Engineer: A lone tryptophan sits in the target's last helix, amid the leucines, alanines and valines of the binding site. The target is a nucleoside 2-deoxyribosyltransferase from Alphaproteobacteria: MNSPTADGTAMAAARPLIYLAAPLFNPMERAFNLKLREALLPHADVYLPQLDGTLLVEALAKGIPYSIAAEHVFEADTSCIARCDALLIVLNGRTIDEGAAFELGVAWSLGKACVGYKDDARQLLAAGDNPMIARALKSVLENLGEAALWAQSLAVV

The starting design is a 76-residue minibinder: QSEAQAARFEASLRERLGERLRARYGGELTDAQIVELSDRLVEAAKELQRDGRVGDSSAVAELREVRARFLEEVAQ

Modelled complex:
Amino acid sequence: MNSPTADGTAMAAARPLIYLAAPLFNPMERAFNLKLREALLPHADVYLPQLDGTLLVEALAKGIPYSIAAEHVFEADTSCIARCDALLIVLNGRTIDEGAAFELGVAWSLGKACVGYKDDARQLLAAGDNPMIARALKSVLENLGEAALWAQSLAVV
Amino acid sequence: QSEAQAARFEASLRERLGERLRARYGGELTDAQIVELSDRLVEAAKELQRDGRVGDSSAVAELREVRARFLEEVAQ
Repeated sequence: MNSPTADGTAMAAARPLIYLAAPLFNPMERAFNLKLREALLPHADVYLPQLDGTLLVEALAKGIPYSIAAEHVFEADTSCIARCDALLIVLNGRTIDEGAAFELGVAWSLGKACVGYKDDARQLLAAGDNPMIARALKSVLENLGEAALWAQSLAVV
Repeated sequence: QSEAQAARFEASLRERLGERLRARYGGELTDAQIVELSDRLVEAAKELQRDGRVGDSSAVAELREVRARFLEEVAQ
């Protein structure tokens, strides 16, 4: 009888999908998000709303009513959270972005692995101590090297 | 980045890897074997980091090789 194994070794894992939840309202935030994405890409697919989602401004410019455009944005982003393997939330800044915090809550409630990114050590205790945020996160990454290692760890299993 | 931060990150990485490995291999590996595999993967990842190779396209393949050799050892 032939062996049940095929000629090649079956690959155990596809690339993990990471949802990147981050503020995106100014050029510096958007540029940082791209830099973080680049650190993750060797190891994972990355959904970044500013690139991969529906942009509200573009929908409005095409004449789509606000309520319909907002529904499209919400559905696109939440649909991707439902498909992802992990969510990474950027916690930089004095306050956490409210959209990102909502996305964290959705991912956590669906049982996704949720991890934070914060690289401003001078503010870390004050901003990161909210129990609703802190208890939802498995860990907080403090630099791009750690982010790359974390994404790699998702890929290797 | 302080020594305390690095130790905290490494501990979290080991714990999260162990959870994922147990979810996937818990029917095939003992808890002790899962801990050992996690240790080997973290040590290999640290080596890649010391060599500046974490971002290399081959880095995940090298770690998957570590996993594959471990699984072969257990099967023998």

Analyst: Every structure and outcome here is computed by a predictive model, not measured. Each variant is compared with the parent sequence, meaning the best design so far.

Engineer: Binder Gln49, in helix 2, grazes target Leu149. How does Q49A look for binding?

Analyst: Promising: predicted binding improves. Alanine makes the same faint contact, so the contacts don't explain the gain. Q49A joins the parent sequence.

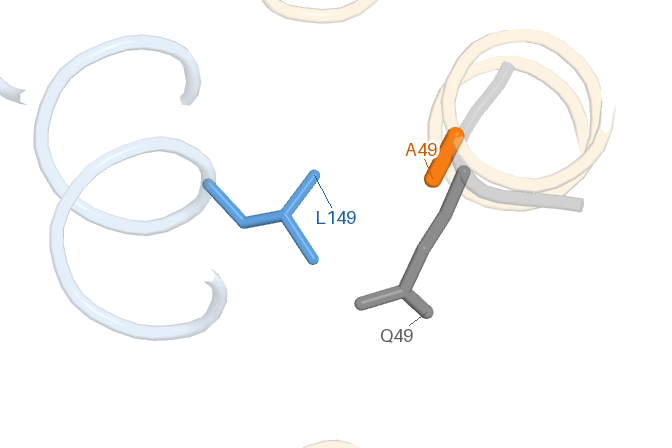
Q49A beside target Leu149, with the old side chain gray, the new one orange and target residues blue. Each close-up shows one of several predicted models, with close polar atoms joined by dashes; a bond that most other predictions lack is treated as absent in the text.

Engineer: Binder Arg20, in helix 1, hydrogen-bonds to target Ser153 and lies against Leu154 and Val157. Does R20W push affinity up or down?

Analyst: Sharply down, in the prediction. No reliable pose emerges; a rigid indole may fit poorly where flexible arginine lies.

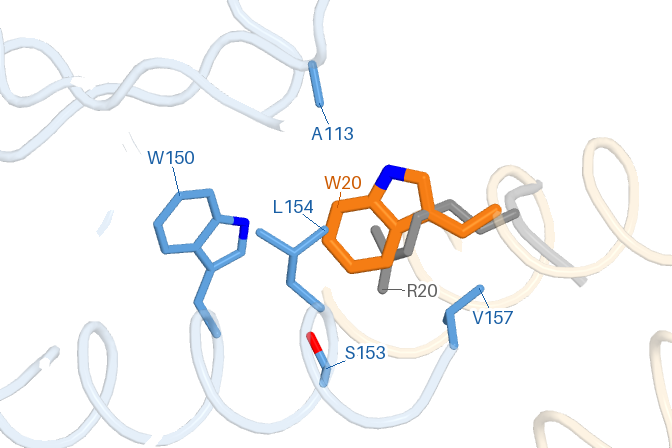
R20W with target Trp150, Ser153, Leu154 and Val157.

Engineer: Binder Ala45, in helix 2, brushes target Leu149 and Gln152. Does binding get worse or better with A45Y?

Analyst: Much worse, most likely. The model cannot place the binder with confidence, perhaps because the ring crowds the target helix.

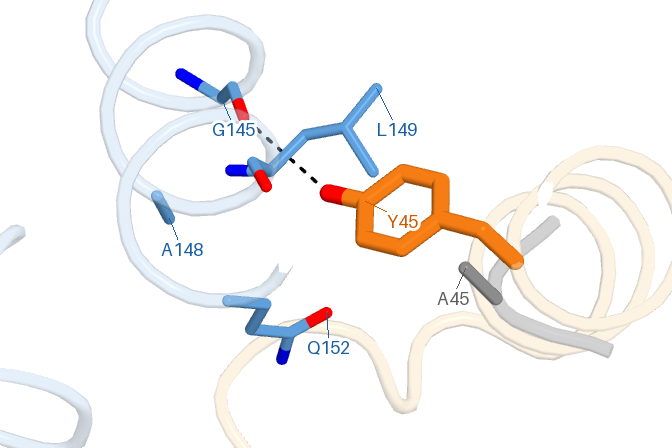
A45Y with target Ala148, Leu149 and Gln152.

Engineer: Binder Glu19, in helix 1, forms a salt bridge with target Lys138. How does E19Y look?

Analyst: Poor; predicted binding deteriorates greatly, and the pose is uncertain. The aromatic ring may be unwelcome here, and this variant alone cannot show whether the bridge matters.

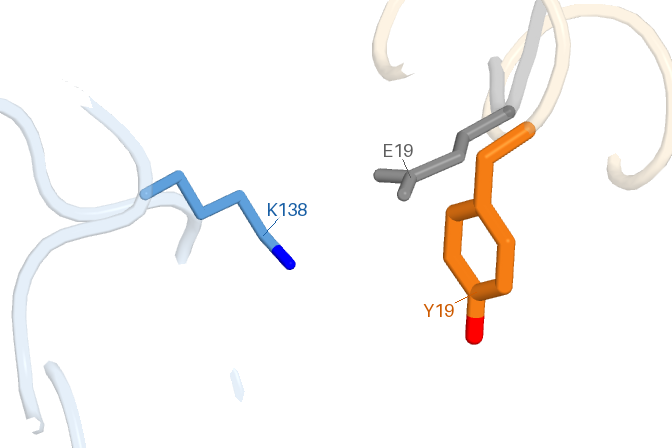
E19Y overlaid on the parent's pose, near target Lys138.

Engineer: Binder Val60, in helix 3, rests on target His43 and Ala155. Which way does V60W push affinity?

Analyst: Far down, by the model's estimate, with no dependable arrangement. A space that suits valine probably cannot hold tryptophan.

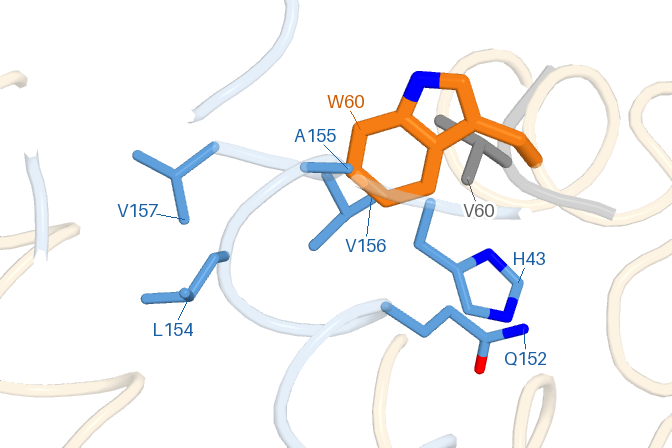
V60W overlaid on the parent's pose, near target His43 and Ala155.

Engineer: Is binding worse or better with R20L, replacing the arginine that meets target Ser153, Leu154 and Val157?

Analyst: Much worse is the prediction, without a settled pose. Leucine is hydrophobic like the neighbors, but may lack the necessary reach or polar tip.

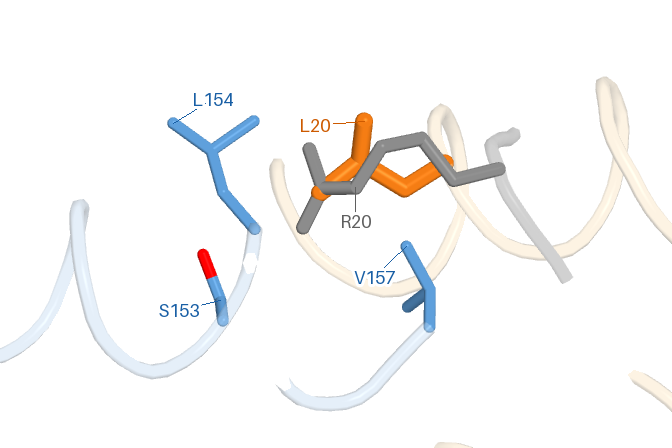
R20L with target Ser153, Leu154 and Val157.

Engineer: R20K puts another positive side chain at that contact with the end of the target helix. How does it look?

Analyst: Poor: computed binding falls steeply, and the placement is unreliable. Charge alone seems insufficient, which points to arginine's length or its flat guanidinium group.

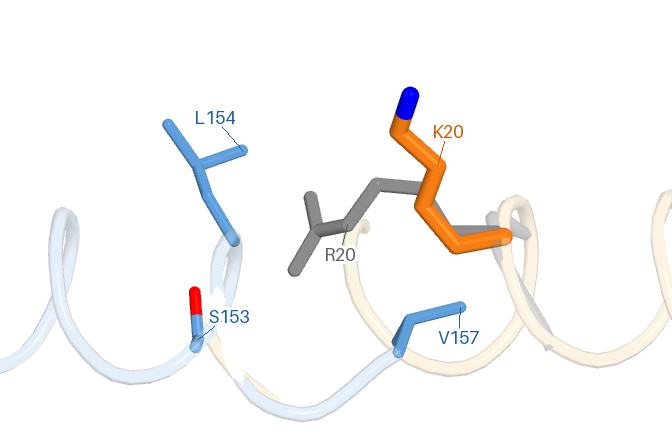
R20K overlaid on the parent's pose, near target Ser153, Leu154 and Val157.

Engineer: Binder Phe9, in helix 1, lies against target Leu141, Glu146 and Leu149. What's your opinion of F9R, up or down?

Analyst: Down, by a large predicted margin, with no convincing complex. Arginine could in principle pair with the glutamate, but the leucines probably need a nonpolar cover.

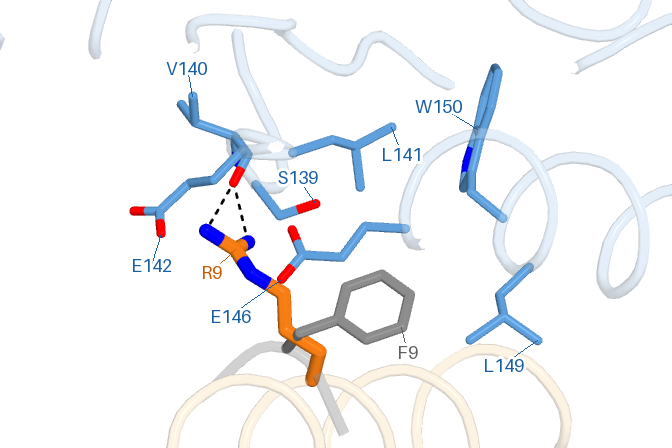
F9R with target Leu141, Glu146 and Leu149.

Engineer: Binder Leu63, in helix 3, contacts target Gln152 and Val156. Is L63F worse or better?

Analyst: Far worse, most likely, and the pose is in doubt. Both side chains are hydrophobic, so the ring's size or shape is the probable trouble.

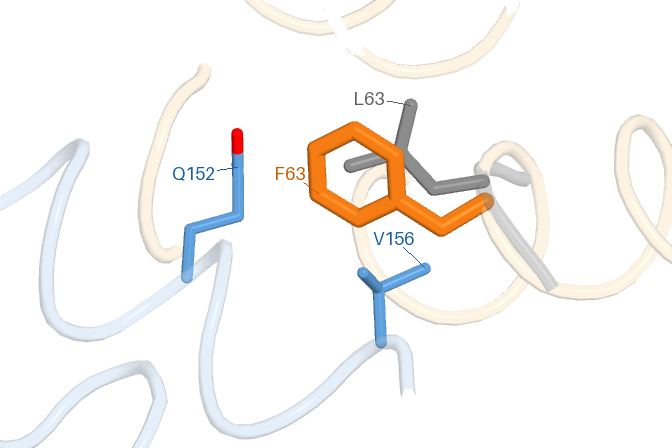
L63F overlaid on the parent's pose, near target Gln152 and Val156.

Engineer: How does R20F look, in place of arginine's bonds to target Ser153 and packing against Leu154 and Val157?

Analyst: Poor; modelled binding drops heavily, again without a trustworthy pose. Aromatic, aliphatic and cationic replacements all lose, suggesting a need for arginine's particular combination of reach and polarity.

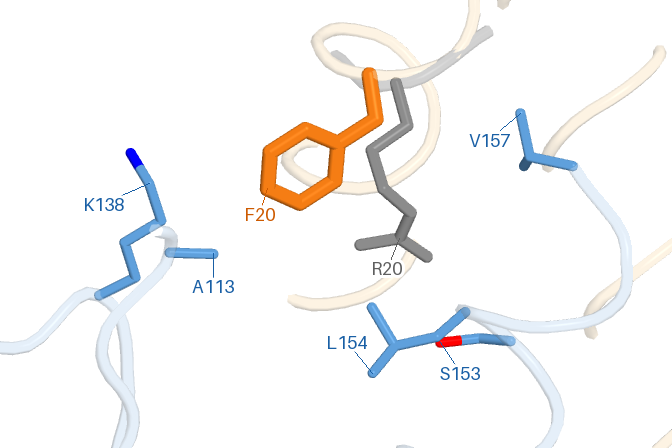
R20F overlaid on the parent's pose, near target Ser153, Leu154 and Val157.

Engineer: Binder Arg16, in helix 1, leans on target Lys138. Does R16E move affinity up or down?

Analyst: Up, and strongly, in the prediction. Glutamate still touches the lysine and adds hydrogen bonds to target Ser139 and Trp150, though binder Arg67 loses its bond to the backbone of target Val157. A carboxylate can accept bonds from hydroxyl and indole groups, and probably suits the neighboring positive charge better. R16E is carried forward.

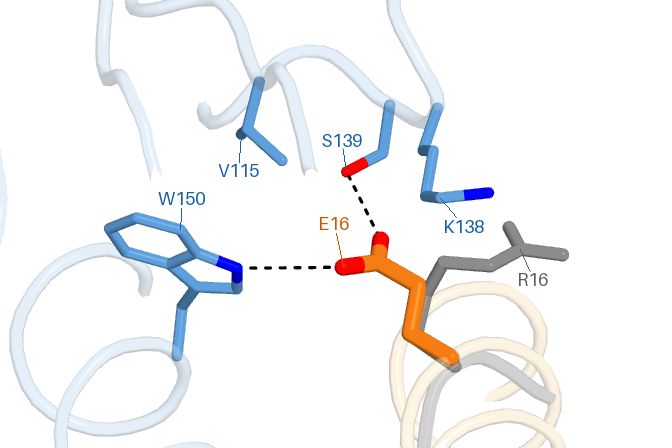
R16E with target Lys138, Ser139 and Trp150.

Engineer: Binder Gly55, in a loop, only skims target Pro42. Does binding get worse or better with G55F?

Analyst: Better, most likely. The ring settles against target Ala39, Leu144 and Ala148, presumably covering a hydrophobic patch that glycine leaves bare. Binder Val54 also gains a backbone hydrogen bond to target Gln152, while binder Arg8 loses its salt bridge to target Glu142. The parent sequence takes on G55F.

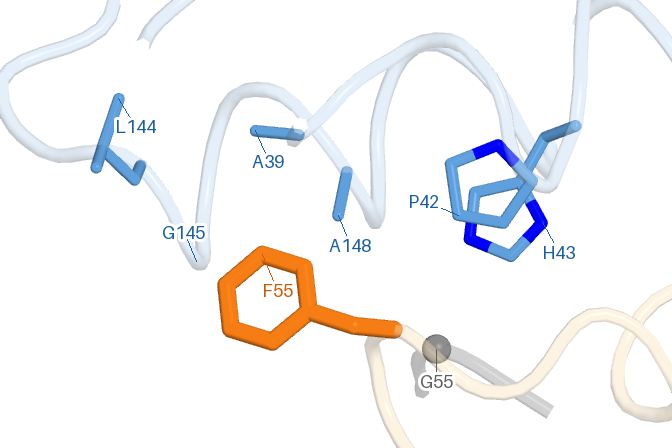
G55F with target Ala39, Pro42, Leu144 and Ala148.

Engineer: Binder Arg64, in helix 3, hydrogen-bonds to the backbone of target Ala14 and Ala155 and touches Val156. How does R64Y look?

Analyst: Unremarkable, with predicted binding about unchanged. Tyrosine keeps the Ala155 and Val156 contacts, which may be enough, and binder Ser57 now meets target Pro42. Arginine stays.

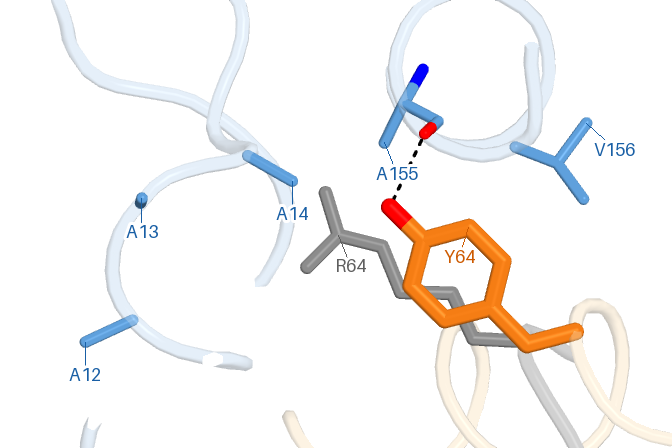
R64Y with target Ala14, Ala155 and Val156.

Engineer: Binder Gln5, in helix 1, touches and hydrogen-bonds to target Glu142. Does Q5E push affinity up or down?

Analyst: Neither direction, the model suggests. The bond gives way to neighboring negative charges, so this contact probably contributes little. Glutamine stays.

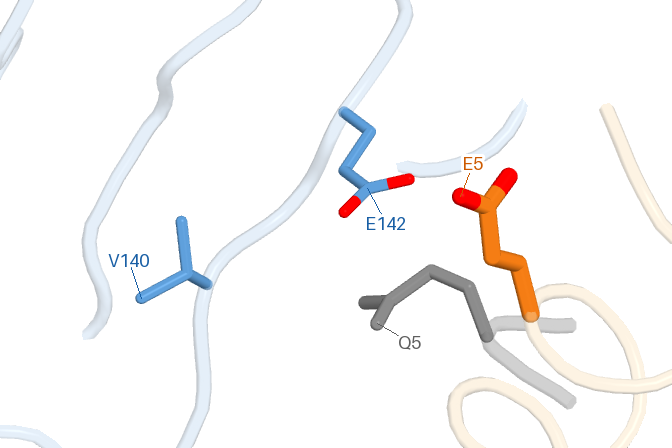
Q5E with target Val140 and Glu142.

Engineer: Binder Phe55 covers target Ala39, Leu144 and Ala148. Is F55Y worse or better?

Analyst: Most likely neither. Tyrosine keeps that packing and bonds to the backbone of target Gly145, while binder Glu16 loses its bond to target Trp150. These may offset each other, and the change isn't kept.

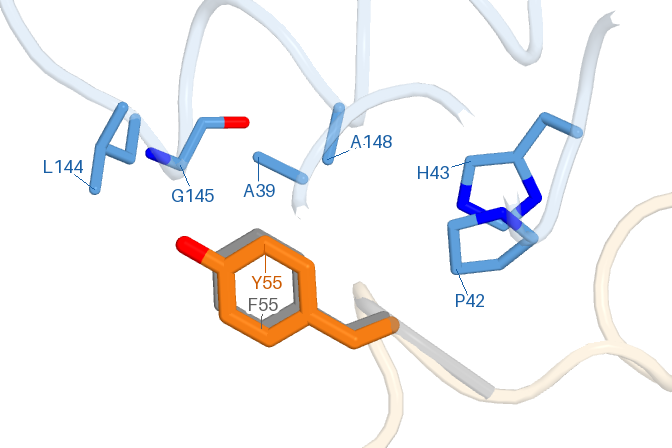
F55Y with target Ala39, Leu144, Gly145 and Ala148.

Engineer: How does E19K look, reversing the charge in the salt bridge to target Lys138?

Analyst: Unremarkable; computed binding is much the same. Like charges now sit together and binder Glu16 loses its hydrogen bonds, but binder Gln5 and Ser12 gain bonds to the backbone of target Val140 and Lys138, respectively. The bridge seems dispensable here, so tyrosine's loss, on an earlier parent, may reflect its ring. Glutamate stays.

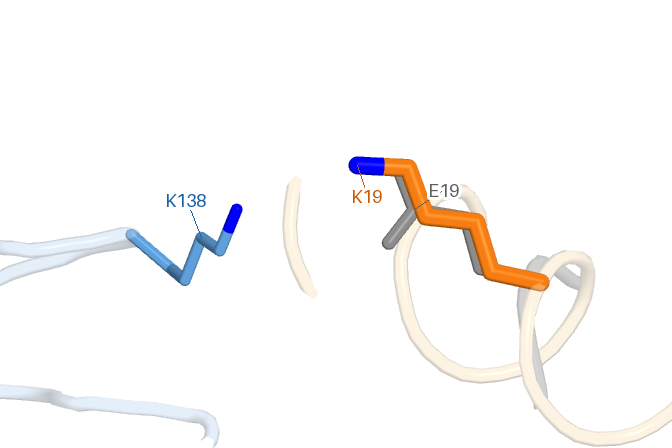
E19K beside target Lys138.

Engineer: Does A45V, at the alanine brushing target Leu149 and Gln152, send affinity up or down?

Analyst: Neither, as predicted. Valine and binder Ala49 now rest against target Leu149. Binder Arg8 regains its bridge to target Glu142, and binder Arg20 its bond to the backbone of target Ser153. There seems to be room for modest growth but no reward, so alanine stays.

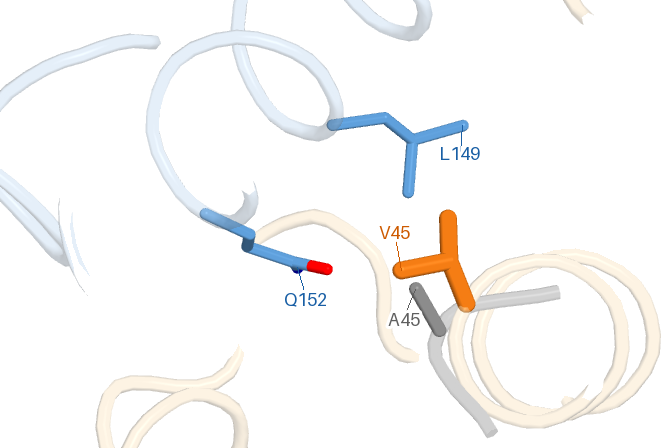
A45V with target Leu149 and Gln152.

Engineer: Is binding worse or better with F55W, replacing the ring on target Ala39, Leu144 and Ala148?

Analyst: Most likely neither. Of those contacts, tryptophan keeps only Ala39, so this loop position appears tolerant of different rings. Phenylalanine stays.

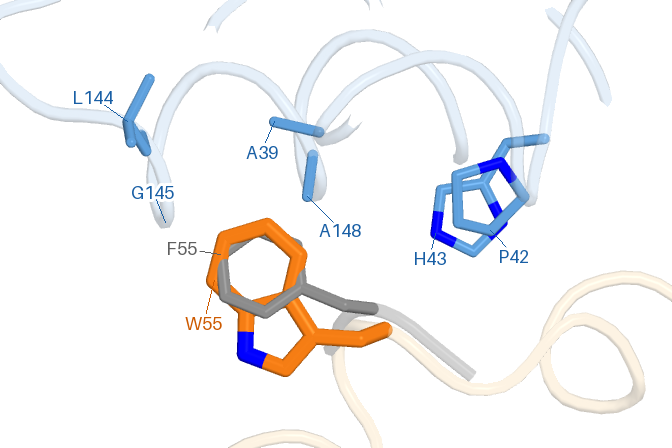
F55W with target Ala39, Leu144 and Ala148.

Engineer: Which design comes out best overall?

Analyst: Q49A/R16E/G55F, with a confidently modelled interface and predicted binding far better than the start: QSEAQAARFEASLREELGERLRARYGGELTDAQIVELSDRLVEAAKELARDGRVFDSSAVAELREVRARFLEEVAQ

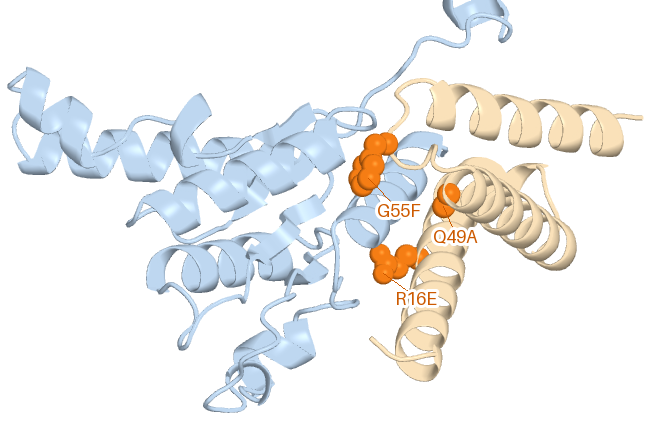
The final complex, with the target pale blue, the binder pale orange and the changed side chains as orange spheres.

Engineer: What does this target want from a binder?

Analyst: The predictions favor close-fitting hydrophobic contacts along its last helix: binder Phe9 on target Leu141 and Leu149, binder Val60 on target His43 and Ala155, and binder Leu63 on target Gln152 and Val156. They also favor an aromatic ring at binder position 55, by the target's Ala39, Leu144 and Ala148 patch.

Among polar binder residues, they favor glutamate at 16, facing target Lys138, Ser139 and Trp150, and arginine at 20, against target Leu154 and Val157. Small side chains suit binder positions 45 and 49, while 5 and 64 show some latitude. They argue against arginine at 9 or 16, replacing Arg20, and the bulky rings tried at 19, 45, 60 and 63.